Student: The target is a STAS domain-containing protein, or possibly one domain of it: MVDLTLGSTANRDEVMDLFSKIKDAFAAGQDIKLDASAAEDMSPILAQVILSAGRTASDSGHGFTLVSPSPAMIDAFQGYGLFADLMTIPME

The starting binder is a nanobody, numbered sequentially along its chain rather than by an antibody scheme: EVQLVESGGGLVQAGGSLGLSCSASGLDFKNSLMGWYRQAPGKQREFVARILGPSITDYADTVKGRFTISRDNAKNTVYLQMNSLKPEDTAVYYCSSIGLDNGRYWGQGTLVTVSS

Modelled complex:
Amino acid sequence: MVDLTLGSTANRDEVMDLFSKIKDAFAAGQDIKLDASAAEDMSPILAQVILSAGRTASDSGHGFTLVSPSPAMIDAFQGYGLFADLMTIPME
Amino acid sequence: EVQLVESGGGLVQAGGSLGLSCSASGLDFKNSLMGWYRQAPGKQREFVARILGPSITDYADTVKGRFTISRDNAKNTVYLQMNSLKPEDTAVYYCSSIGLDNGRYWGQGTLVTVSS
Repeated sequence: MVDLTLGSTANRDEVMDLFSKIKDAFAAGQDIKLDASAAEDMSPILAQVILSAGRTASDSGHGFTLVSPSPAMIDAFQGYGLFADLMTIPME
Repeated sequence: EVQLVESGGGLVQAGGSLGLSCSASGLDFKNSLMGWYRQAPGKQREFVARILGPSITDYADTVKGRFTISRDNAKNTVYLQMNSLKPEDTAVYYCSSIGLDNGRYWGQGTLVTVSS
């Protein structure tokens, strides 16, 4: 189990670092919990990295769970037209 | 068509309690994000509480510990229990939803007045 935390914002380098950590965890056979309670801003690329992680976990049988997704994160996904896609990811 | 209908508003003394309900139709309720917002005269509408699924909740700091959001998927109804009410809680309270159609919808609002 790998516990990751999403900051309030993320620039391009931080998004790519998150992507790399997710890939490494899955390659090591680890499940992921991503704490999204602090998110205040959600770029389109960060949203797609999160959705890609959810799809990859589902396809490979690994766990990927969003923990406490913030109102700002959910609003951003809705604004991008991605609310249904977001709802495919397990949440706690 | 999505319809959200609030009820339960009224006049209550400071320190008192009031329960609001919002009946929803025309949406996939169990898969919808349901929430409450409020707007006091002369102010912008502000977030109060939201609930996603059975237990993922979030609250505005100004209402934490006093307000509780809940839902009953069998009745397509979301609730807001408001305790320890203060005059600054006086506002029109609006039910809100985000659904799998990616739409955001609003009810007509119900007035809550908290007197000192």

Where do they meet?

Tutor: On a largely hydrophobic patch formed by the target's helical residues P71, I74, D75, Q78, L82, F83, A84 and M87, and its loop residues P69, G81, M91 and E92. The nanobody faces it with L33 in CDR1; R50, L52, I56 and D58 in CDR2; and I98, L100 and N102 in CDR3. All structures and binding effects here are computed estimates, untested by experiment.

Student: Each step mutates the parent, the best nanobody so far. If N31K and L52I were the only differences, would binding stay the same?

Tutor: No, it is predicted to increase greatly, and this becomes the parent. In CDR1, N31 only grazes the target's F83 and M87, whereas the longer K31 lies against M87 and hydrogen-bonds to its backbone. In CDR2, L52 contacts the target's M87 and M91, while I52 also reaches I74 and F83. Both mutations plausibly help cover the patch, but their contributions can't be separated.

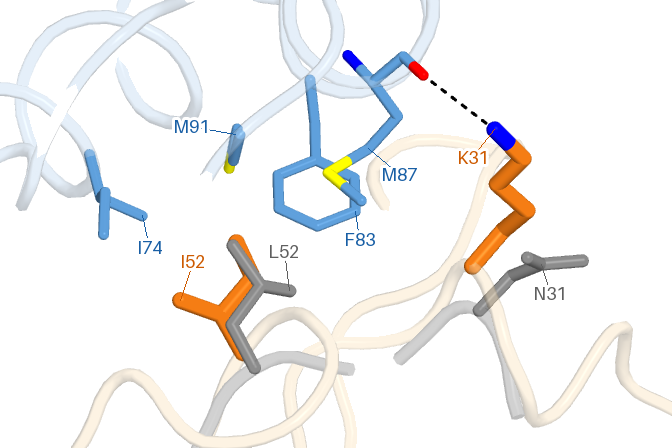
N31K and L52I beside the target's I74, F83, M87 and M91, with old side chains gray, new ones orange and target residues blue. Only one of the repeated predictions is pictured each time, with dashes for its possible hydrogen bonds; the text follows the consensus of the predictions, so the two can differ.

Student: With G103R, is binding tightened or loosened?

Tutor: Tightened, by the look of the prediction, so R103 joins K31 and I52 in the parent. Neither glycine nor arginine at this CDR3 position touches the target steadily, so contacts don't explain the gain. Replacing a flexible glycine might steady the loop, but that is conjecture.

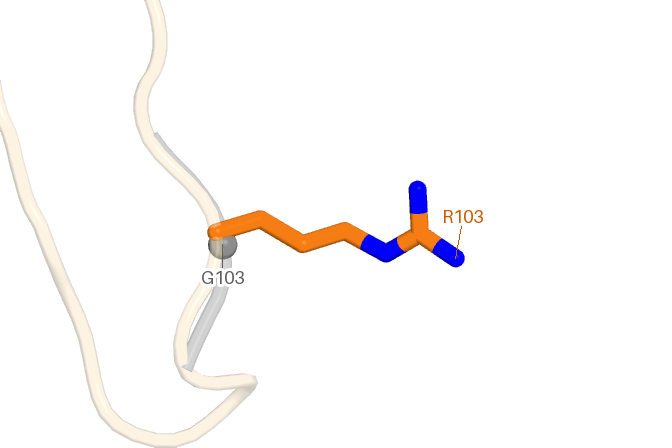
G103R, with no target residue close enough to draw.

Student: Would K31P with S32D be worth keeping?

Tutor: No, predicted binding declines sharply, and no reliable bound arrangement emerges. Proline cannot offer K31's side-chain hydrogen bond to the target's M87 and may bend CDR1. S32 only brushes the target's F83, but aspartate would bring a charge near that ring. Either could be responsible.

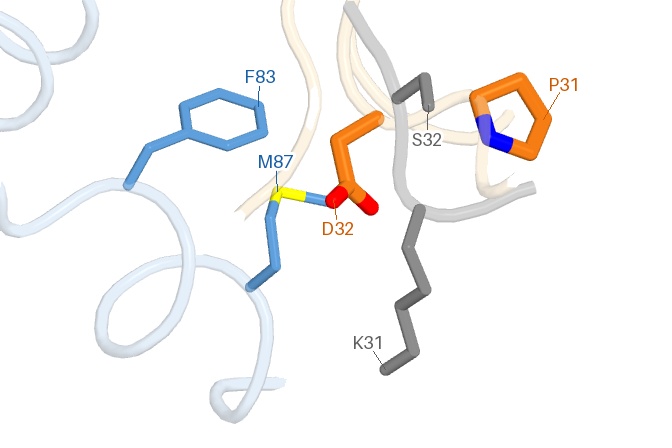
K31P and S32D laid onto the parent's pose, near the target's F83 and M87.

Student: Tell me whether I56M leaves binding better or worse.

Tutor: Far worse, in the model. I56 in CDR2 rests on the target's P69, M91 and E92, and methionine keeps only P69 and M91. Elsewhere, K31 loses its hold on M87, and N102 its hydrogen bond to the F83 backbone. Isoleucine's stiffer, branched shape may seat the nanobody in a way that flexible methionine cannot.

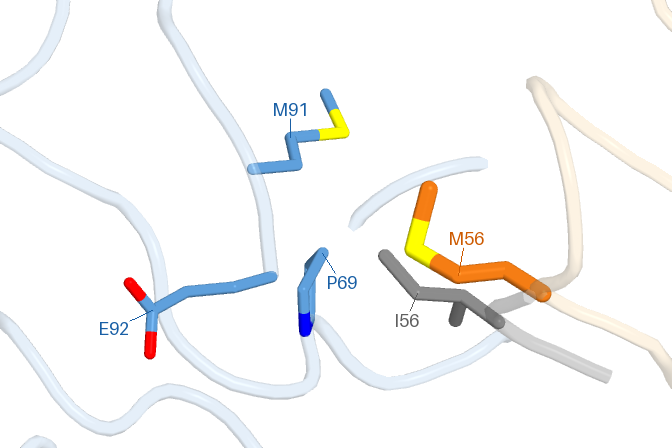
I56M with the target's P69, M91 and E92.

Student: Would binding stay the same with L100F and N102Y?

Tutor: No, it is expected to fall steeply, with no dependable pose. In the parent, L100 lies against the target's A84 and M87. N102 touches G81, hydrogen-bonds to the backbone of Q78 and F83, and bonds to Q78 through its own backbone too. Two aromatic rings may crowd this close fit, and tyrosine is unlikely to reproduce the amide's bonds.

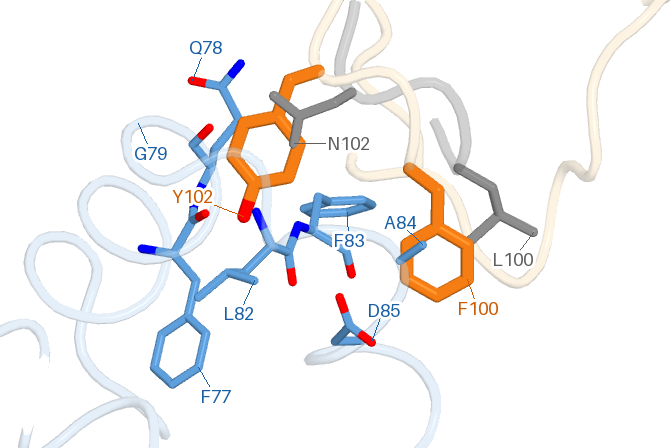
L100F and N102Y laid onto the parent's pose, near target residues including Q78, F83 and A84.

Student: Do S32D and N102G tighten or loosen binding?

Tutor: They loosen it greatly, by the prediction, and the nanobody has no convincing placement. Glycine removes the amide that bonds to the target's Q78 and F83, while aspartate again replaces the serine beside F83. S32D appears only in pairs, so its own cost is uncertain.

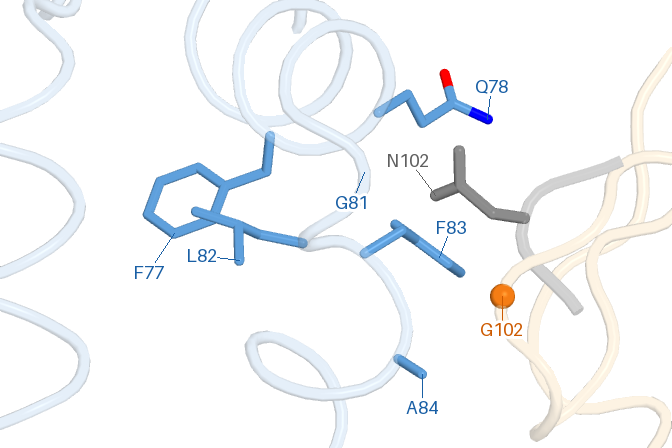
N102G among target residues including Q78, G81 and F83.

Student: Is N102T alone worth adopting?

Tutor: No, modelled binding declines heavily. Threonine makes no lasting target contact, so the bonds to Q78 and F83 go. The nanobody's K31, I52 and I56 also stop resting on M87, M91 and E92, respectively. Being small and polar seems insufficient here: asparagine's reach and amide geometry probably anchor the wider interface.

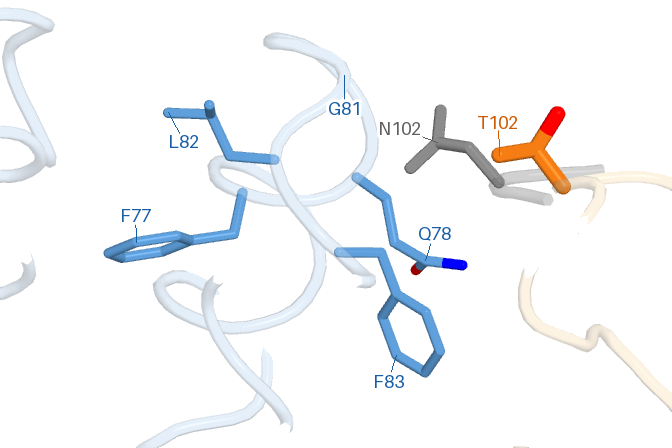
N102T near the target's F77, Q78, G81, L82 and F83.

Student: Is binding better or worse with R50T and D58I?

Tutor: Much worse, as computed. In the parent, R50 rests on the target's P71, hydrogen-bonds to its backbone and forms a salt bridge with D75. The short, neutral threonine does none of this, while position 58 touches P71 as either residue.

New contacts do appear, from the nanobody's L33 to I74, F47 to P71 and N102 to the L82 backbone, but K31 loses M87 and I52 loses I74. The missing arginine is the likelier cause, though the pair doesn't isolate it.

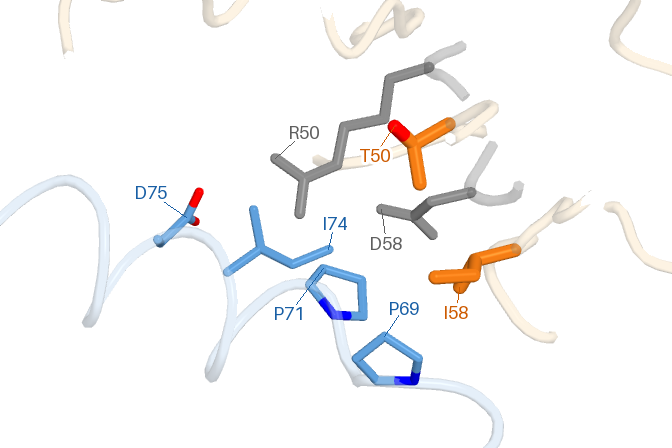
R50T and D58I with the target's P69, P71, I74 and D75.

Student: I98L and L100I just swap isomers. Would binding remain the same?

Tutor: No, it is predicted to decrease. Position 98 still lies on the target's Q78 and F83, and position 100 on A84 and M87. But nearby N102 loses its hydrogen bonds to Q78 and its contact with G81. The altered branching may nudge CDR3 out of position, so a residue can keep its own partners and still disturb a neighbor.

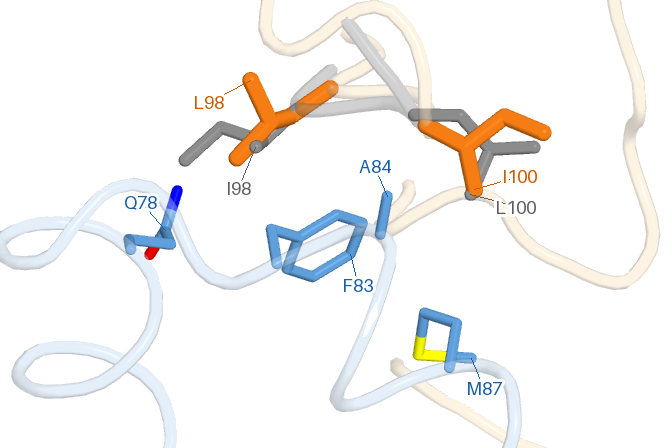
I98L and L100I against the target's Q78, F83, A84 and M87.

Student: With I52L and I56V, is binding tightened or loosened?

Tutor: Loosened, going by the model. The shorter V56 keeps the target's P69 but no longer reaches M91 or E92, which suggests where the loss lies. Restored L52 touches the same I74, F83, M87 and M91 as isoleucine, so the wider coverage seen in the first step isn't unique to I52.

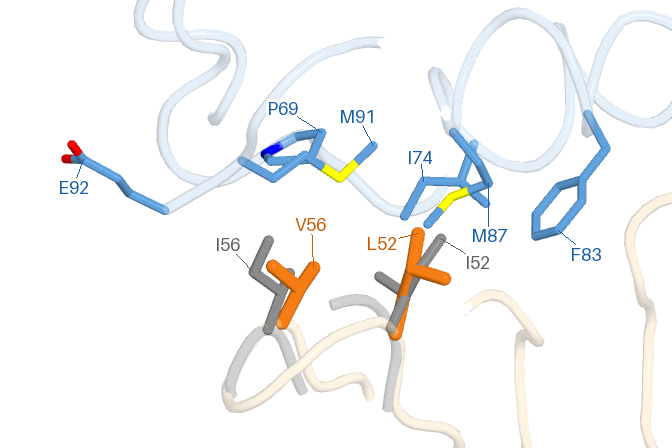
I52L and I56V with the target's P69, I74, F83, M87, M91 and E92.

Student: Would D28T be worth keeping?

Tutor: Not especially; predicted binding barely changes, and the parent keeps D28. Neither residue at this CDR1 position makes steady contact with the target, which fits the charge mattering little here.

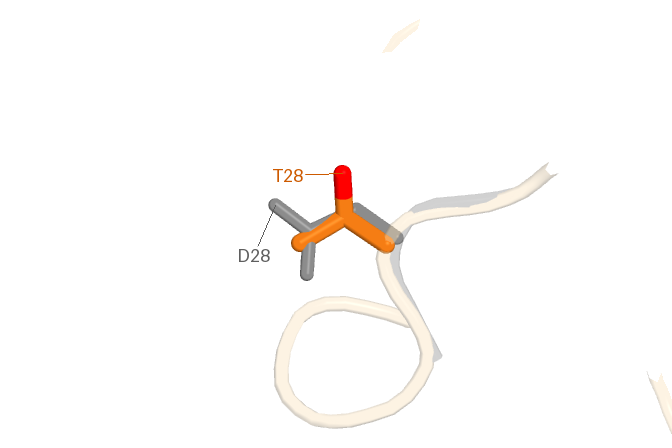
D28T, with no target residue near enough to show.

Student: Do L33Q and I52N leave binding better or worse?

Tutor: Far worse in the prediction, which finds no trustworthy pose. L33 sits on the target's F83, and I52 against I74, F83, M87 and M91. Amides buried on that greasy surface would give up water with few hydrogen-bond partners in return, a likely cost for either mutation.

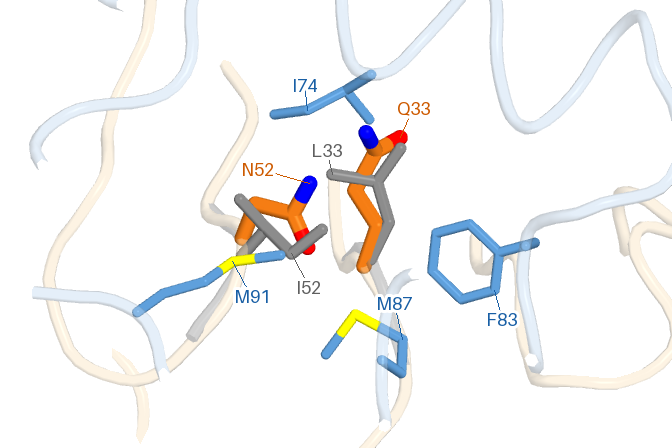
L33Q and I52N laid onto the parent's pose, by the target's I74, F83, M87 and M91.

Student: If I52W and L100F were the only differences, would binding hold steady?

Tutor: No, a large drop is expected, and the binding arrangement becomes uncertain. I52 and L100 both meet the target's M87, with I52 also against F83 and M91. The replacements remain hydrophobic, but their rigid rings may be too bulky for those spaces. L100F is never tried alone, so its share is unknown.

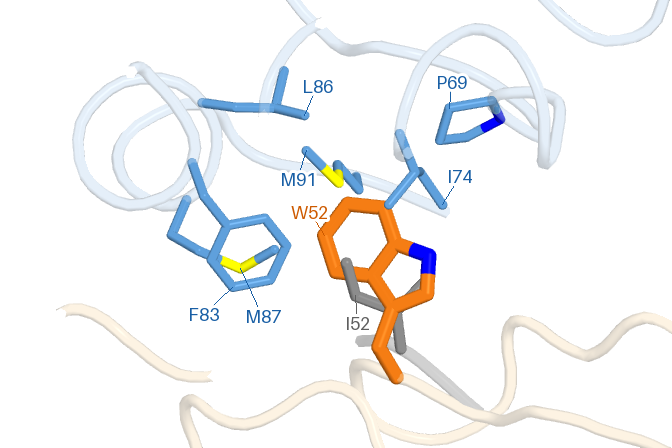
I52W among target residues including I74, F83, M87 and M91.

Student: Does R50E tighten or loosen binding?

Tutor: It loosens it greatly, by the look of the model. Reversing the charge would set an acid opposite the target's D75, where arginine forms its salt bridge. The nanobody adopts a different pose, in which E50 pairs with the target's R12, touches I45 and hydrogen-bonds to its backbone. Those contacts don't compensate, which supports a role for arginine at the original site.

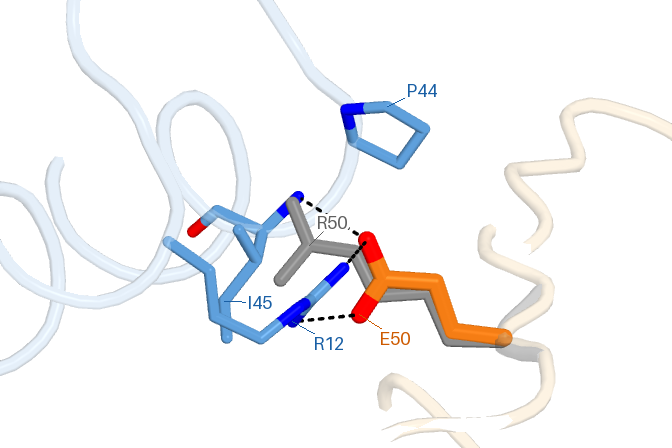
R50E with the parent laid onto the new pose, near the target's R12, P44 and I45.

Student: Is I52F by itself worth adopting?

Tutor: No, computed binding declines severely, and no clear pose remains. Here a single aromatic replacement is enough to do the damage. The space among the target's I74, F83, M87 and M91 accommodates isoleucine or leucine, but apparently not a ring.

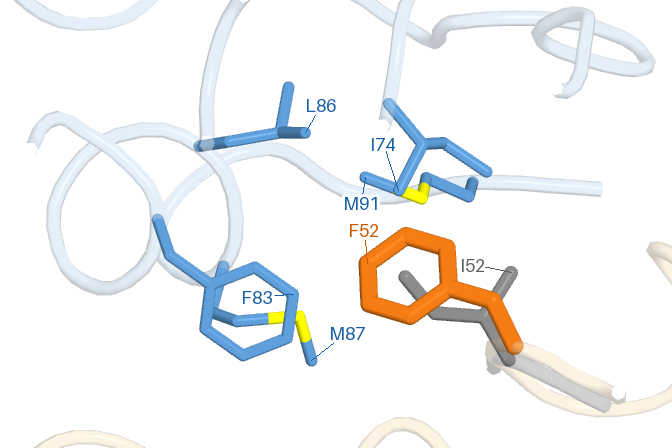
I52F with the target's I74, F83, L86, M87 and M91.

Student: Tell me whether N102L leaves binding better or worse.

Tutor: Far worse, as modelled, with no settled placement on the target. Leucine is close to asparagine in size and shape, but its side chain cannot hydrogen-bond to the backbone of Q78 or F83. Together with N102T, this suggests that the amide itself matters.

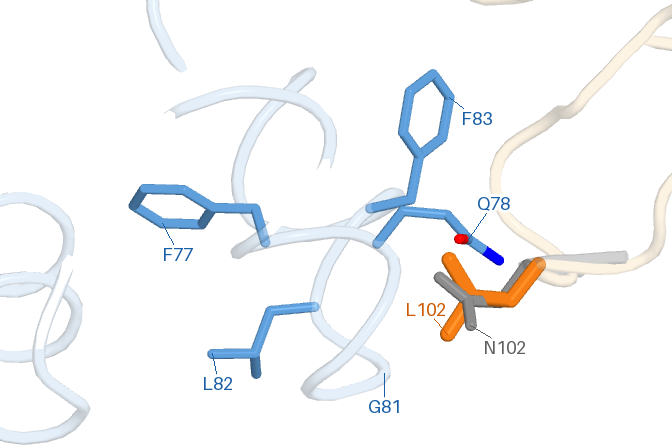
N102L laid onto the parent's pose, near the target's F77, Q78, G81, L82 and F83.

Student: Which design comes out best overall?

Tutor: The one carrying N31K, L52I and G103R, predicted to bind far better than the start, with a confidently modelled interface: EVQLVESGGGLVQAGGSLGLSCSASGLDFKKSLMGWYRQAPGKQREFVARIIGPSITDYADTVKGRFTISRDNAKNTVYLQMNSLKPEDTAVYYCSSIGLDNRRYWGQGTLVTVSS

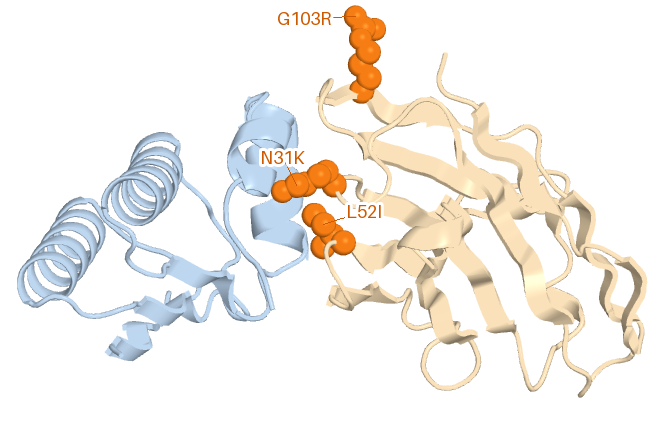
The final complex, with the target pale blue, the nanobody pale orange and the mutated side chains K31, I52 and R103 as orange spheres.

Student: So what does this target want from a binder?

Tutor: The predictions favor closely fitting aliphatic side chains over the target's I74, F83, M87 and M91, supplied by the nanobody's L33, I52, I56, I98 and L100. Around them, they favor precise polar anchors: N102 for the backbone of Q78 and F83, R50 for D75 and P71, and probably K31 for M87. R103 helps for reasons the contacts don't reveal.

They disfavor an aromatic ring at position 52, an acid at 50, methionine at 56, and threonine or leucine at 102. Judging only from paired mutations, it also looks best to avoid polar residues in the hydrophobic center, aspartate at 32, a shorter side chain at 56, and added bulk or altered branching in CDR3.